# Tuning a minibinder against an ArnR1-like winged helix-turn-helix protein

The target is an ArnR1-like winged helix-turn-helix domain-containing protein from an unclassified Nitrosopumilus, possibly just one domain of it: MKKAALILDVPVAIPCLSESRLERMDLNVVLRIARHLREDADLGITRLAIVCRMKHTTCKNYLNCMETLGWITHDRCIRLTPEGYRILK

The starting binder has 70 residues: MVEMIEEFKKYGVSQQAVMEVMAALTRGKGKSPEELMEEAIKVLSKYIGPEEVEKARDLVLEMVEEYLSQ

Binder helix 2 lies across target L22, M25, L27, W71 and I87, a hydrophobic surface edged with acidic residues. Y67, on binder helix 4, rests against target R86 and I87. All structures and binding outcomes here are computed predictions, with nothing measured. Each round starts from the best design so far, the template, and is compared with it.

## Round 1: E20->R

The predicted verdict on E20->R is an improved binder. The glutamate only lies against target L22. Arginine keeps that contact, forms salt bridges with target E19 and E23, and hydrogen bonds to the E19 backbone. A positive charge likely suits this acidic edge, and R20 joins the template.

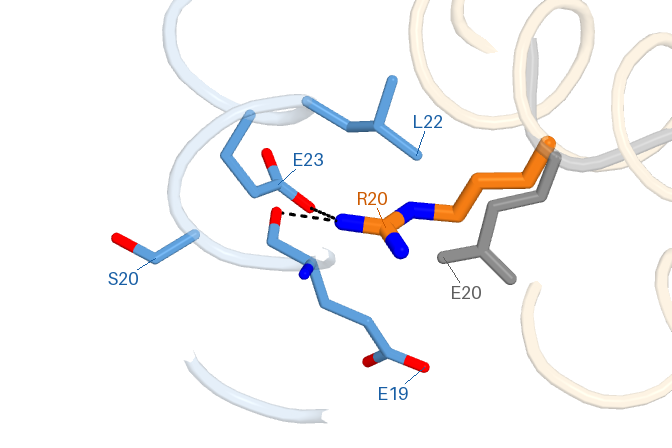
E20->R beside target E19, L22 and E23, with the old side chain gray, the new one orange and target residues blue. The close-ups each come from a single predicted structure, whose polar contacts are dashed; the text follows the consensus of the predictions, so the two can differ.

## Round 2: R20->L + T26->V

This pair may make the binder far less potent than the template. Binder L20 still touches target L22 but gives up both salt bridges. Binder V26 keeps threonine's packing on target W71, E83 and I87, but lacks the hydroxyl to hydrogen bond with W71. Either polar loss could be responsible.

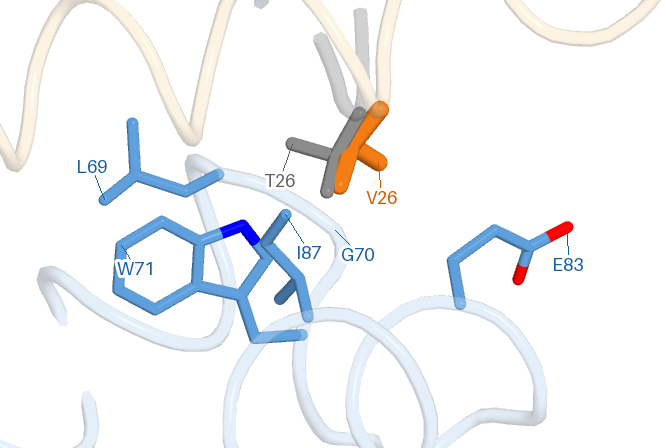
T26->V near target W71, E83 and I87.

## Round 3: A23->Y + T26->I + E66->Q

With these changes, much of the predicted affinity is lost. No reliable pose emerges, so only the old contacts offer clues. Binder A23 grazes target L69 and W71, where tyrosine may not fit. Isoleucine cannot supply T26's hydrogen bond, and glutamine cannot replace E66's salt bridge with target K89.

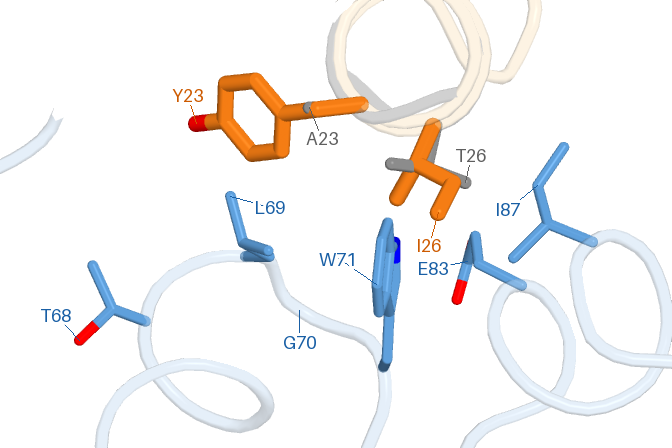
A23->Y and T26->I laid onto the earlier pose, near target L69, W71 and I87.

## Round 4: Q15->D + R27->H

Per the model, this pair probably boosts affinity. Like the glutamine, binder D15 touches target L27 and hydrogen bonds to its backbone, though it now puts a negative charge near target D26. Binder H27 meets target I7 and L69, whereas arginine had no lasting contact. The credit cannot be divided, and both changes carry forward.

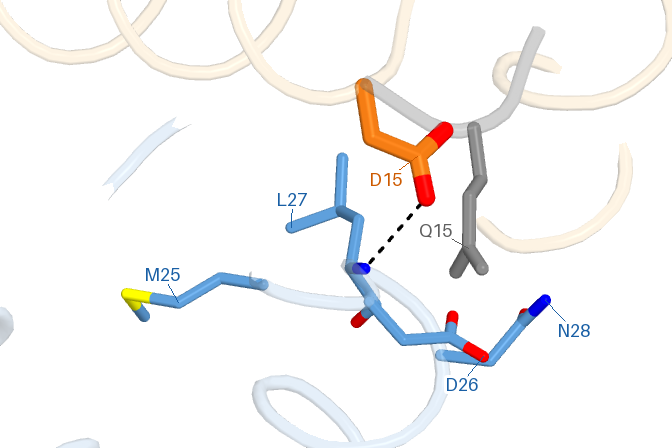
Q15->D beside target D26 and L27.

## Round 5: R20->H + Q70->R

Predicted affinity is diminished versus the template. Binder H20 sits against target L17 and L22 without the salt bridge to E19. Binder Q70 touches target R86 and hydrogen bonds to K89, while its replacement only brushes K89. New hydrogen bonds from binder E66 and S69 to that lysine apparently fail to compensate.

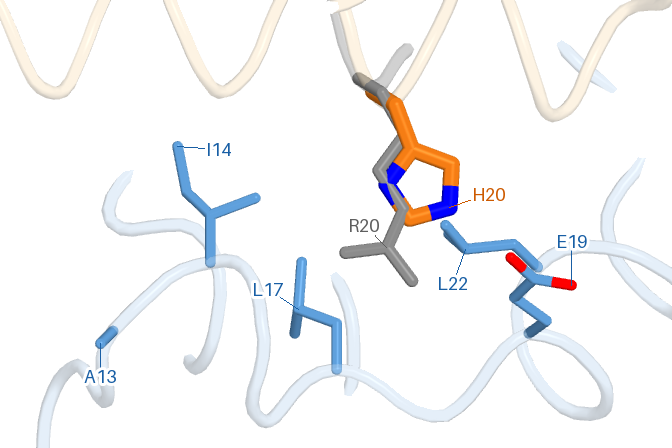
R20->H near target L17, E19 and L22.

## Round 6: M19->L

The modelled verdict on M19->L is a severely impaired binder. Methionine reaches target L22, M25, L27 and W71, but leucine keeps only W71. The pose shifts, and binder D15 loses its hydrogen bond to the target backbone. This pocket seems to need a long, flexible chain, since being hydrophobic is not enough.

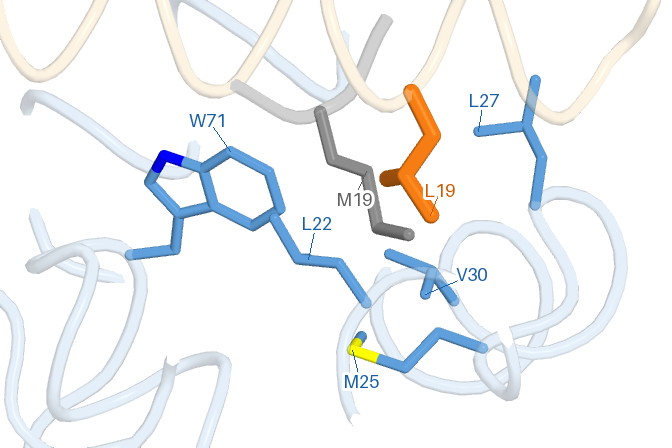
M19->L among target L22, M25, L27 and W71.

## Round 7: M1->A + Q16->R

Together these may leave the binder less potent. Binder A1 still touches target L31, and R16 trades a hydrogen bond to target E19 for salt bridges with E19 and E23. The contacts don't explain the decline, but they show that extra salt bridges need not yield a better design.

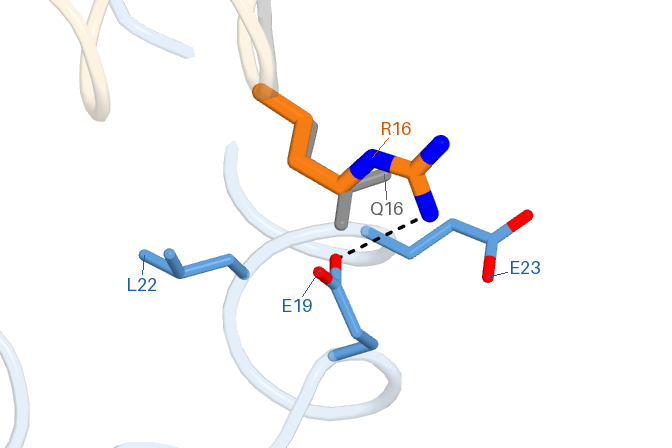
Q16->R beside target E19, L22 and E23.

## Round 8: D15->E + R20->Y

These changes cost a great deal of computed affinity. Binder E15 makes the same contacts as aspartate. Y20 lies on target L17 and hydrogen bonds to its backbone, abandoning L22 and the E19 salt bridge. Binder Q16 also lets go of those two residues. The missing positive charge is a plausible cause, though it isn't isolated.

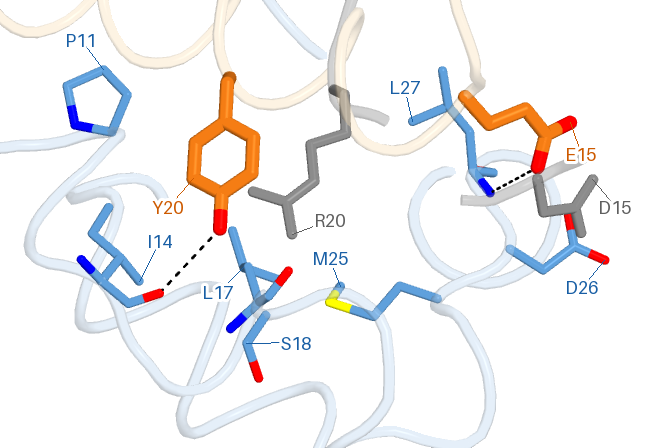
R20->Y and D15->E with target L17, D26 and L27.

## Round 9: Q16->V

According to the model, Q16->V probably leaves affinity about the same. Valine keeps the packing on target L22 and E23 and drops the hydrogen bond to E19, so that bond looks dispensable. The template keeps glutamine.

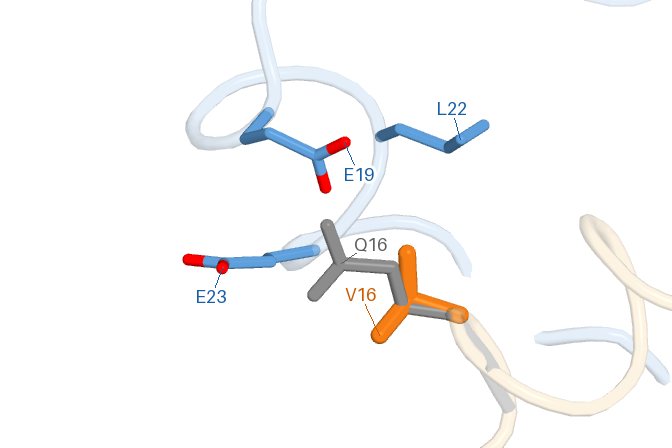
Q16->V near target E19, L22 and E23.

## Round 10: M22->I + A23->M

Expected affinity falls far below the template's, and the binder cannot be placed with confidence. Binder M22 normally spans target L27, W71 and I87, which a shorter, branched isoleucine may not manage. Methionine at binder position 23 could also crowd target L69 and W71.

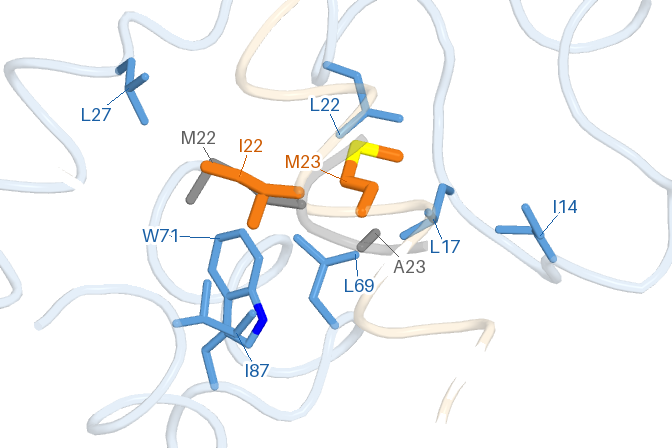
M22->I and A23->M with target L27, L69, W71 and I87.

## Round 11: R20->F + Y67->E

The computed verdict is a much poorer binder. In a shifted pose, binder F20 leaves target E19 and L22 for P11 and L17. Binder E67 gains a salt bridge with target R86, but loses tyrosine's packing on R86 and I87 and the backbone hydrogen bond. Both sites may contribute.

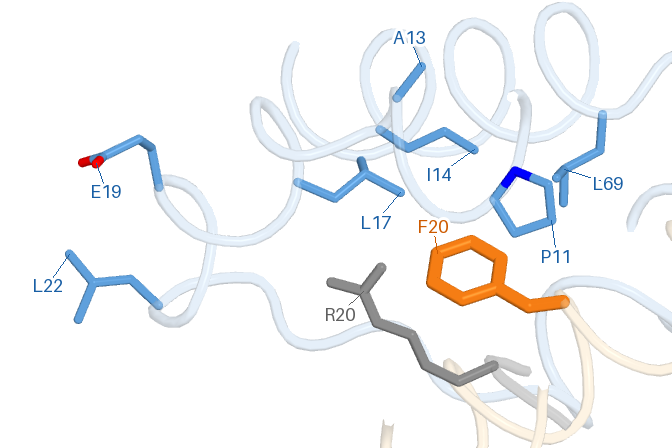
R20->F near target P11, L17, E19 and L22.

## Round 12: M1->Y + D15->F + Y67->N

This trio may render the binder far less potent. There is no trustworthy pose to inspect. In the template, binder M1 touches target L31, D15 bonds to the target L27 backbone, and Y67 covers target R86 and I87. Added bulk at the first two or the missing ring at the third could be disruptive.

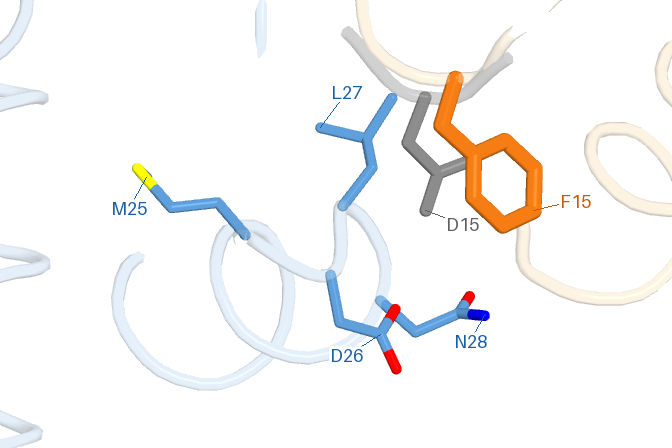
D15->F laid onto the earlier pose, beside target D26 and L27.

## Round 13: Q70->N

With Q70->N, predicted affinity is essentially neither gained nor lost. The shorter amide merely skims target K89, giving up the hydrogen bond there and the contact with R86. These terminal contacts seem to matter little, and the template stays as it is.

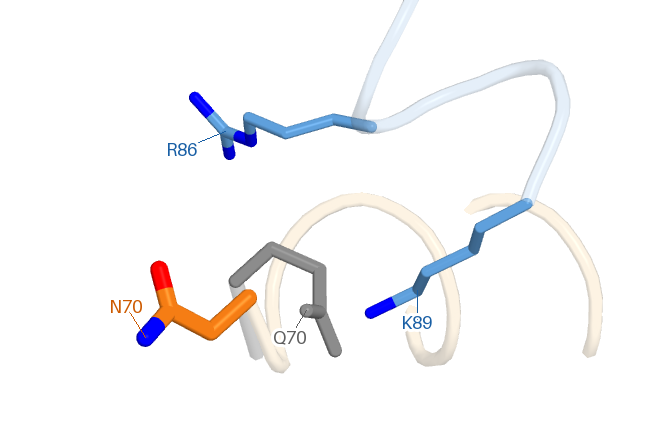
Q70->N near target R86 and K89.

## Round 14: T26->D + K29->H + Q70->W

Per the model, this set probably lowers affinity sharply, and no dependable pose results. Aspartate at binder position 26 would put a negative charge beside target E83 and the nonpolar faces of W71 and I87. That makes it a suspect, since binder K29 only grazes E83, but the bulky terminal tryptophan cannot be excluded.

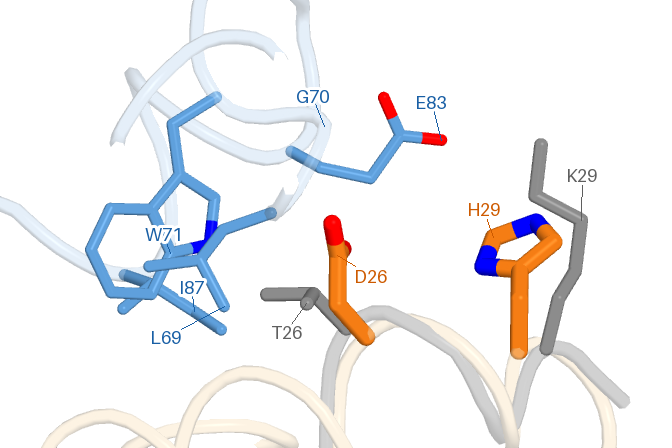
T26->D and K29->H with target W71, E83 and I87.

## Round 15: Q16->A + A24->V

Predicted affinity improves over the template. Binder A16 still touches target L22 and E23, without glutamine's hydrogen bond to E19. Binder position 24 has no stable target contact before or after. The contacts don't account for the gain, although alanine's preference for helices might help at 16. Both changes are kept.

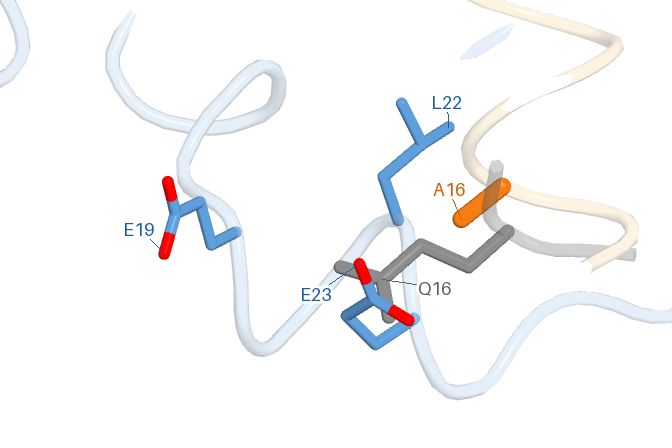
Q16->A beside target E19, L22 and E23.

## Round 16: K31->L + E39->A + K42->R

The modelled verdict is a better binder. None of the old residues holds a steady target contact. On binder helix 3, R42 now rests on target L8 and A39 brushes target I7 and V10, while the binder's new loop leucine stays unengaged.

The pose shifts, and binder H27 leaves target L69. Binder R20 gains packing on target L17, a hydrogen bond to the E19 backbone and a salt bridge with E23. A broader footprint may explain the gain, and all three changes enter the template.

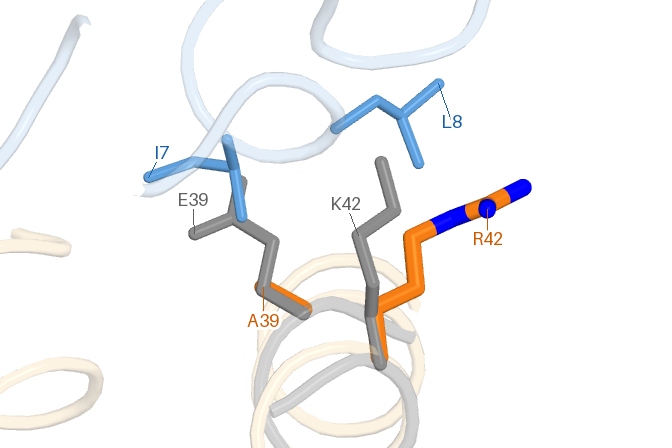
K42->R and E39->A near target I7 and L8, with the old binder laid onto the new pose.

## Round 17: E35->N + K46->D

This pair may make the binder less potent. Binder position 35 swaps a glancing contact with target I7 for one with V10. Binder K46 lies against target P11, but aspartate finds no steady partner. Binder R42 and V43 also come off target L8 and V10, suggesting that helix 3 loosens.

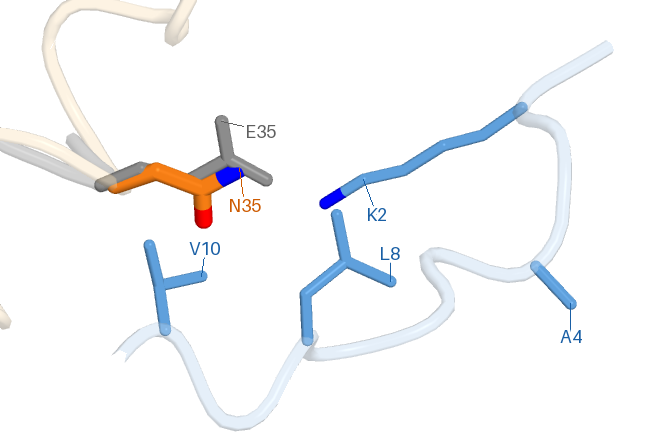
E35->N near target L8 and V10.

## The resulting design

The best design comes from round 16 and is predicted to be far better than the start. It carries Q15->D + Q16->A + E20->R + A24->V + R27->H + K31->L + E39->A + K42->R.

Its sequence is: MVEMIEEFKKYGVSDAAVMRVMAVLTHGKGLSPEELMEAAIRVLSKYIGPEEVEKARDLVLEMVEEYLSQ

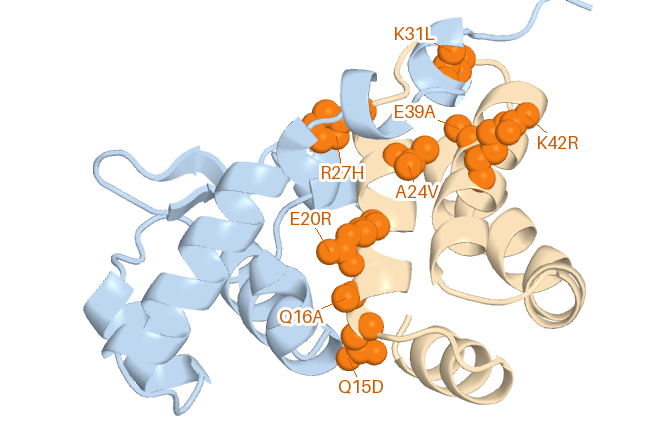
The final complex, with the target pale blue, the binder pale orange and side chains that differ from the start as orange spheres.

## What this target wants

The predictions favor a hydrophobic center on binder helix 2, with M19 and M22 reaching target L27 and W71. The evidence is clearest for M19, where even leucine fares badly. Around that center, they favor binder R20 facing target E19 and E23, T26 hydrogen bonding to target W71, and a hydrogen bond from position 15 to the target L27 backbone. Farther out, the favored design keeps aromatic Y67 on target R86 and I87, and helix 3 against target L8, V10 and P11.

Binder position 16 accepts small nonpolar residues, and 70 tolerates a shorter amide. The predictions argue against removing R20, replacing T26 or Y67, or enlarging A23, although each of these warnings comes from changes made in combination.